Mutations in a nanobody directed at a Caldilineaceae histidine kinase

The nanobody covered a helical surface of its target, a histidine kinase sequence (possibly a single domain) from unclassified Caldilineaceae. On this surface, a few nonpolar side chains lay among many charged and polar ones. All structures and changes in binding described here came from computational prediction, and none was measured in the laboratory.

Target sequence: MDRDQLIARKERVQREILLLQRQISSANMNPAGNSAKRQKKQIRGLEAKLERLMAEEGDLRIQIDKAPVEED

Starting binder sequence: QVQLQESGGGLVQAGGSLRLSCAASGTTGSIPLSGWYRQAPGKEREFVAAILITGSTLYADSVKGRFTISRDNAKNTVYLQMNSLKPEDTAVYYCAVYAVNRRRLTFDDYWGQGTQVTVSS

Residues were numbered sequentially along each chain, without an antibody numbering scheme. In the starting model, the binder's CDR3 lay against target Q14, I17, L18, M54, E57 and R61. CDR1 and CDR2 covered the target from E51 to I62, and framework residues reached target I62, D65 and K66. Each trial introduced a mutation into the best binder so far, termed the baseline, and was compared with it.

Trial 1. Were the binder to take on F107S, the predicted result would be a loss of binding. In CDR3, F107 had packed against target Q14, I17, L18 and E57, whereas the serine variant could not be placed on the target with confidence. A small polar side chain probably could not cover the surface spanned by the ring. The starting binder remained the baseline.

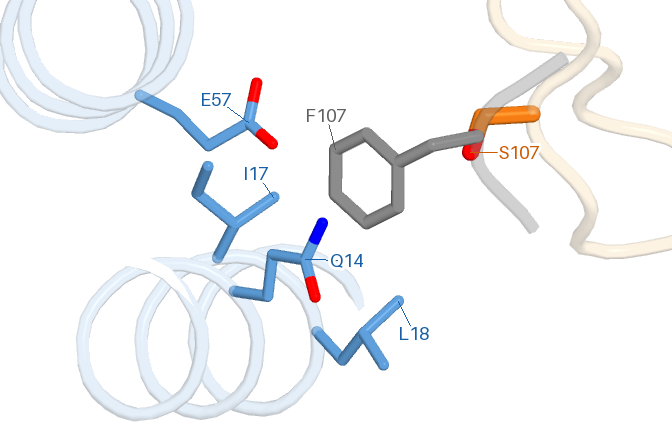
F107S overlaid on the baseline pose near target Q14, I17, L18 and E57, with the old side chain in gray, the new one in orange and target residues in blue. The close-ups each come from a single predicted structure, whose polar contacts are dashed; the text goes by what most predictions agree on, which may be fewer bonds.

Trial 2. The P32W form of the binder was predicted to grip the target less tightly. P32, in CDR1, had rested on target M54, and with tryptophan there no reliable complex was obtained. The indole may have been too bulky for the space against this helix. The mutation was dropped.

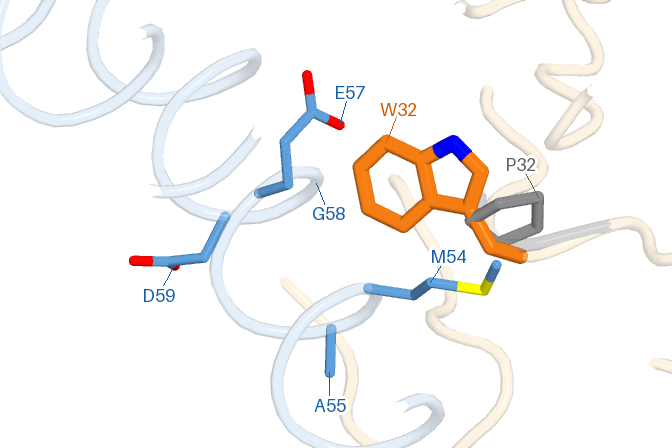
P32W overlaid on the baseline pose, with target M54, A55, E57, G58 and D59.

Trial 3. Applied to this binder, Y98A was predicted to be detrimental to binding. The CDR3 tyrosine had hydrogen-bonded to target Q14 and E57 and packed against E57 and R61, linking two stretches of the target. With alanine, the binder's position was uncertain. Both ring and hydroxyl had been removed, so this trial could not separate their contributions. The baseline was unchanged.

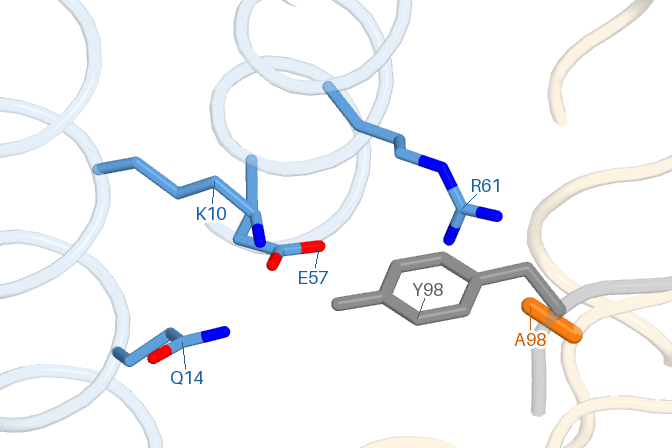
Y98A overlaid on the baseline pose, with target K10, Q14, E57 and R61.

Trial 4. For R102L, the prediction was an improvement. R102, in CDR3, had only grazed target Q21, whereas leucine packed against it. Elsewhere, binder T54 gained contact with target E51 and binder Y98 with target K10, while binder V100 lost contact with target M54. A compact nonpolar side chain may have settled on the glutamine more readily than a long, flexible, charged one. R102L entered the baseline.

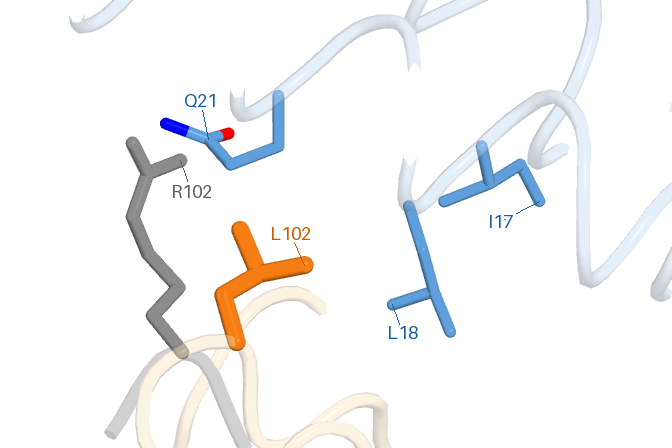
R102L, with target I17, L18 and Q21.

Trial 5. With V100F, the binder outperformed the baseline in the prediction. V100, also in CDR3, had no persistent contact with the target at this stage, but phenylalanine reached target I17, L18, Q21 and M54. The ring apparently covered a largely hydrophobic patch that valine was too short to fill. This seemed to outweigh the loss of packing by binder Y98 on target K10 and by binder F107 on target L18. The baseline became V100F/R102L.

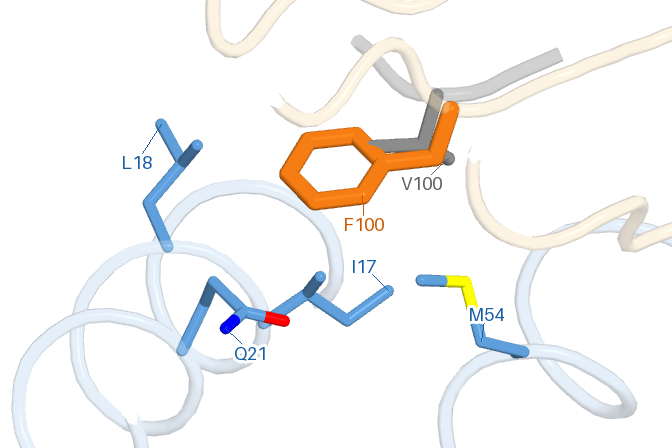
V100F, with target I17, L18, Q21 and M54.

Trial 6. With Y98W in place, the binder was expected to bind the target far worse. In this baseline, Y98 had hydrogen-bonded to target K10, Q14 and E57 and packed on E57 and R61. The tryptophan variant had no dependable binding position. Aromatic character alone therefore seemed insufficient, perhaps because the wider indole could not reproduce tyrosine's fit and hydrogen-bond geometry. Tyrosine was retained.

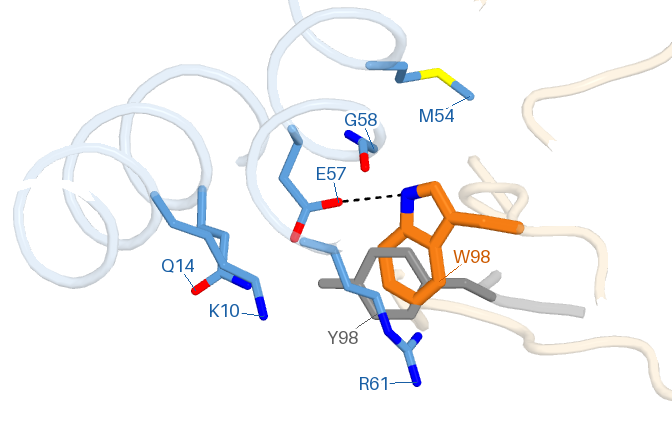
Y98W, with target K10, Q14, M54, E57, G58 and R61.

Trial 7. Were the binder to carry L52V, the computed result would be a large loss of binding. L52, in CDR2, had packed on target G58 and D59, and the valine variant yielded no convincing complex. Glycine leaves the helix backbone exposed, and leucine may have had the length to rest on it where the shorter, β-branched valine did not. The baseline kept leucine.

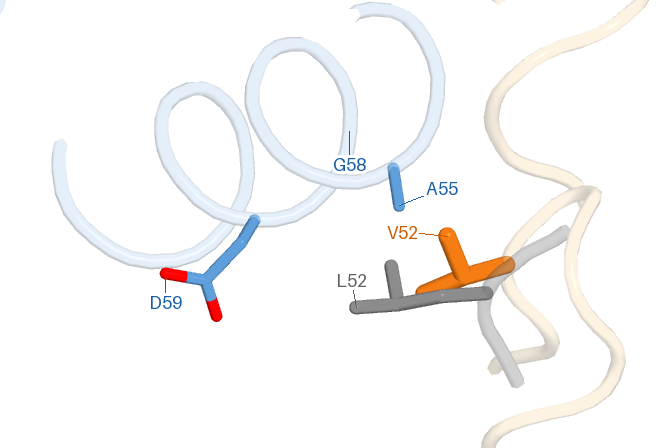
L52V, with target A55, G58 and D59.

Trial 8. The Y59R form was predicted to grip the target about as tightly as the baseline. At this CDR2 position, tyrosine and arginine alike made only glancing contact with target K66. Binder F100 lost its packing on target Q21, without evident cost. The side chain at position 59 appeared to contribute little direct contact, and the mutation was not adopted.

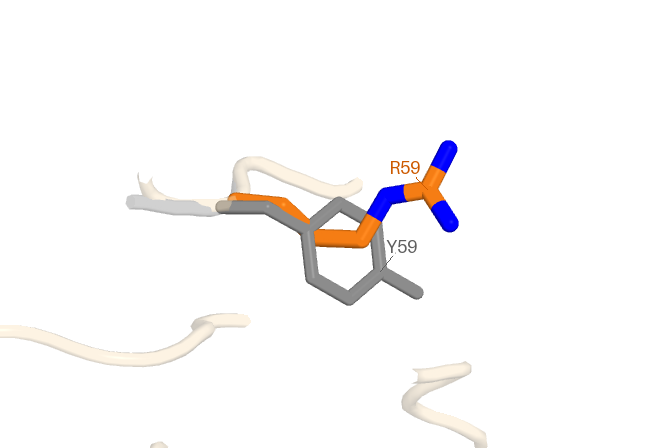
Y59R, with no target residue close enough to be drawn.

Trial 9. Applied to the baseline, Y98F was predicted to be detrimental. The hydrogen bonds to target K10, Q14 and E57 disappeared, the binder shifted, and F98 packed on target I62 instead of E57 and R61. Binder S30 and P32 left target M54, and binder L52 moved from target G58 to I62. New contacts, from the binder I53 backbone to target D59 and from binder L58 to target Q63, did not compensate. Since only the hydroxyl had been removed, that group probably helped hold the binder in register. Y98 was kept.

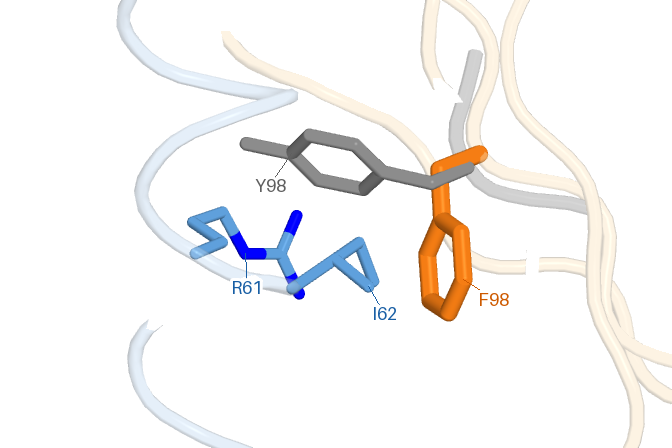
Y98F, with the baseline binder overlaid on the new pose, beside target R61 and I62.

Trial 10. For F107L, the prediction was a major setback. F107 had packed on target Q14, I17 and E57 in this baseline, and the leucine variant could not be positioned reliably. Taken with the serine result, this suggested that the site required the broad, flat face of a ring and that hydrophobicity alone was not enough. The mutation was discarded.

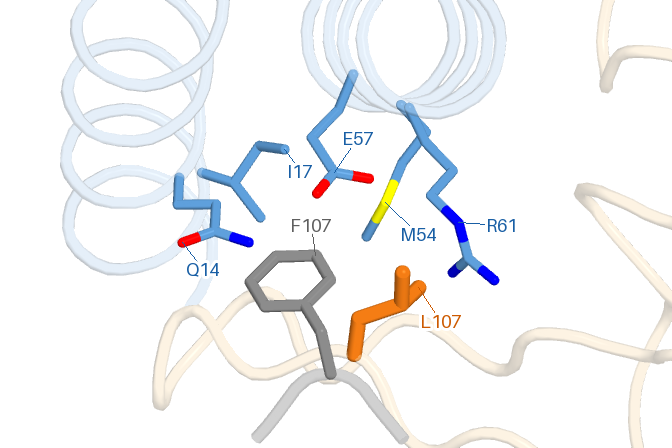
F107L overlaid on the baseline pose, with target Q14, I17, M54, E57 and R61.

Trial 11. With Y59E, the binder underperformed the baseline in the prediction. The marginal contact of Y59 with target K66 was lost, and glutamate formed no lasting contact of its own. Binder F100 also left target Q21, but that had occurred with Y59R at no cost, so the contacts did not readily explain the decline. The baseline stood.

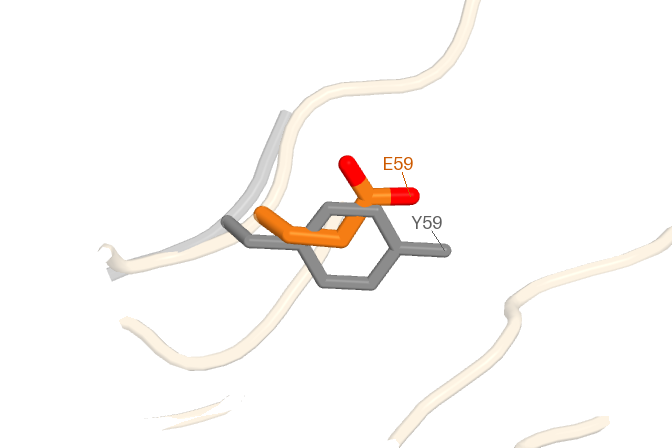
Y59E, with no target residue near enough to be shown.

Trial 12. With F100Q in place, the binder was expected to bind worse. Packing on target I17, L18, Q21 and M54 was exchanged for a hydrogen bond to Q21. Binder F107 gained target M54 but lost E57, while binder Y98 and L102 lost their packing on target R61 and Q21, respectively. As with valine, the patch probably lacked a large nonpolar cover, and the hydrogen bond did not make up for it. F100 was retained.

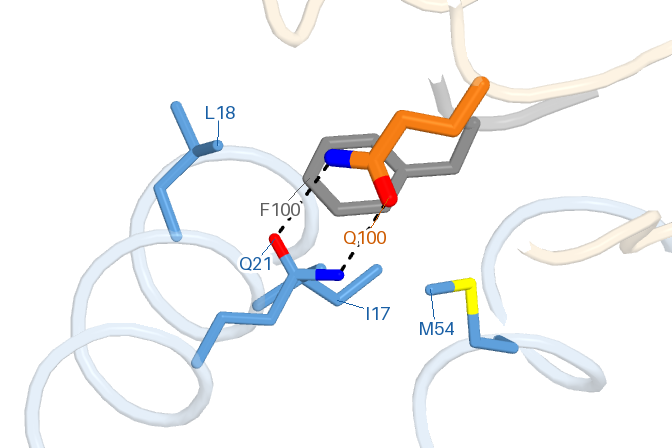
F100Q, with target I17, L18, Q21 and M54.

Trial 13. Were the binder to take on P32I, the predicted result would be a large improvement in binding. Isoleucine packed on target M54, as proline had. In CDR3, binder L105 gained target Q21 and binder F107 regained target L18, while binder T54 left target A55 and binder Y98 lost its hydrogen bond to target K10. These changes did not clearly account for the size of the gain. Isoleucine may have fitted the methionine better without tryptophan's bulk, or removing proline may have relaxed CDR1. The baseline became P32I/V100F/R102L.

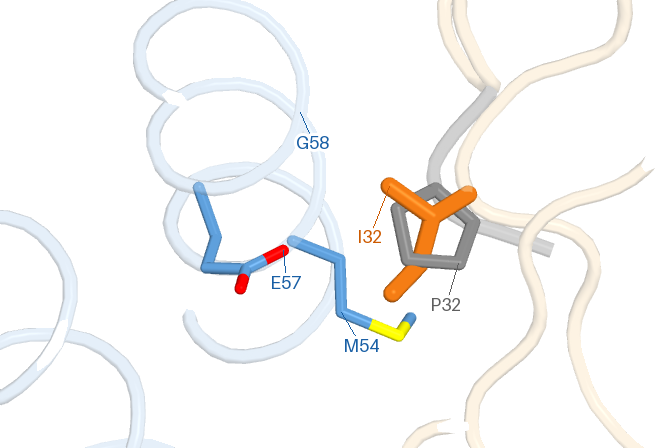
P32I, with target M54, E57 and G58.

Trial 14. The I53W form was predicted to grip the target less tightly. I53, in CDR2, had packed on target E51, M54 and A55, and tryptophan kept E51 and A55 but lost M54. Binder S30, L52 and F107 also lost contact with target M54, D59 and L18, respectively, although binder Y98 recovered its bond to target K10. The larger ring may have displaced its neighbors from the helix. Isoleucine was kept.

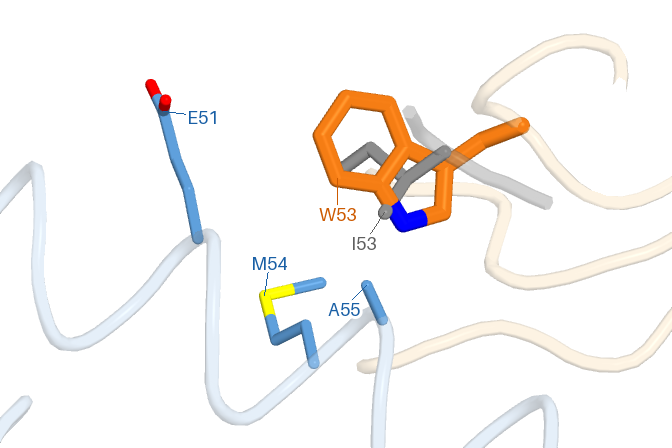
I53W, with target E51, M54 and A55.

Trial 15. Applied to this baseline, L105W was predicted to be roughly neutral. Leucine, in CDR3, had packed on target Q21 and R22, and tryptophan extended this to S25. Binder Y98 again bonded to target K10, while binder L102 lost target Q21. This position appeared to have room for bulk, but covering more polar surface brought no net benefit. The mutation was not carried forward.

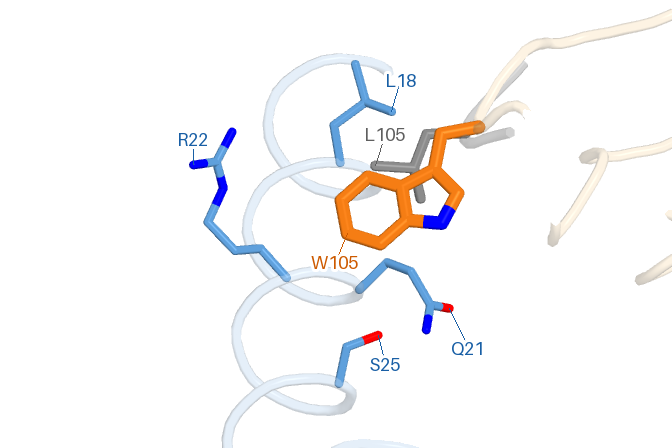
L105W, with target L18, Q21, R22 and S25.

Trial 16. For F107Y, the prediction was an essentially neutral change. Tyrosine kept the packing on target Q14 and E57 and added a hydrogen bond to the Q14 backbone, but lost I17 and L18. Binder L105 picked up target L18. Unlike serine and leucine, tyrosine preserved the ring, which probably explained why it was tolerated. Phenylalanine stayed in the baseline.

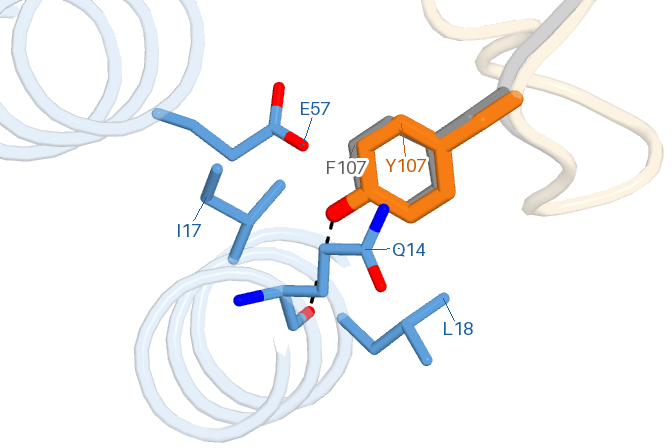
F107Y, with target Q14, I17, L18 and E57.

Trial 17. With L58D, the binder performed much like the baseline in the prediction. L58, in CDR2, had packed on target I62. Aspartate kept that contact, hydrogen-bonded to target Q63, and formed both packing and a salt bridge with target K66, but it lay close to the like-charged target D59. Binder L33, F47 and L52 gained target R61, D65 and I62, respectively, and binder I53 lost target E51. Repulsion and the cost of desolvating a charge may have offset the new interactions. The mutation was not adopted.

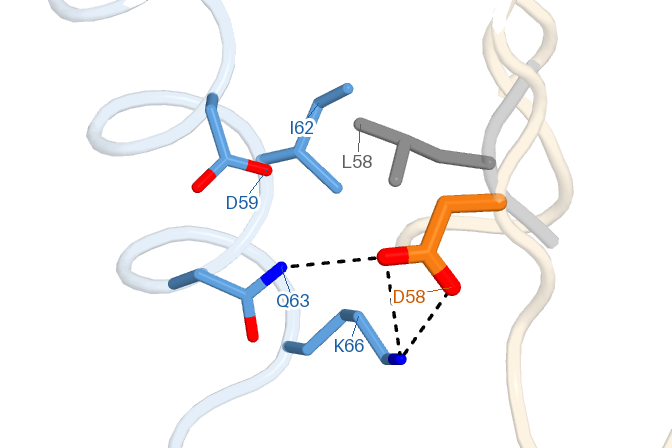
L58D, with target D59, I62, Q63 and K66.

The best design overall was P32I/V100F/R102L. It was predicted to bind far better than the starting nanobody, and its interface was modelled with confidence.

Final binder sequence: QVQLQESGGGLVQAGGSLRLSCAASGTTGSIILSGWYRQAPGKEREFVAAILITGSTLYADSVKGRFTISRDNAKNTVYLQMNSLKPEDTAVYYCAVYAFNLRRLTFDDYWGQGTQVTVSS

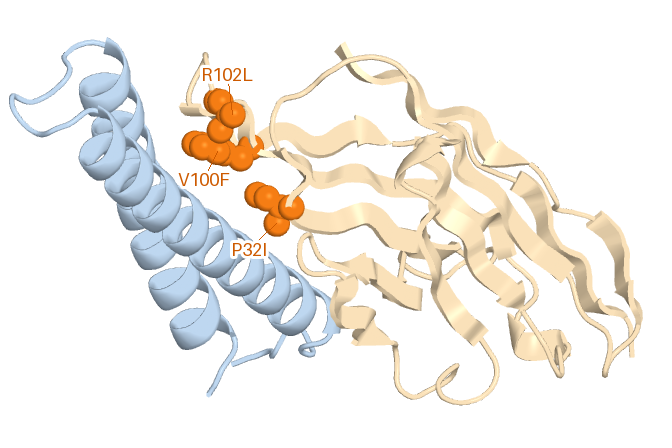
The final complex, with the target in pale blue, the binder in pale orange and the side chains that differ from the start as orange spheres.

The predictions favored a binder that covered the target's I17, L18 and M54 with well-fitted nonpolar side chains. In CDR3, this meant phenylalanine at 100 and an aromatic ring, phenylalanine or tyrosine, at 107, with leucine at 102 resting on target Q21. Binder position 98 called for tyrosine, which hydrogen-bonded to target Q14 and E57. Along the target helix from E51 to D59, medium-sized aliphatic residues were preferred: isoleucine at binder positions 32 and 53, and leucine at 52. Binder L33, F47 and A50 on target I62, binder Y37 on target D65, and the salt bridge from binder D109 to target R61 also supported the modelled interface, but were not varied.

The predictions disfavored tryptophan at binder positions 32, 53 and 98, loss of the hydroxyl at 98, loss of the ring at 100 or 107, valine at 52 and glutamate at 59. Aspartate at 58, arginine at 59 and tryptophan at 105 were tolerated without benefit. Overall, the predicted gains came from nonpolar side chains of suitable size, whereas mutations that brought new hydrogen bonds or a salt bridge gave no advantage.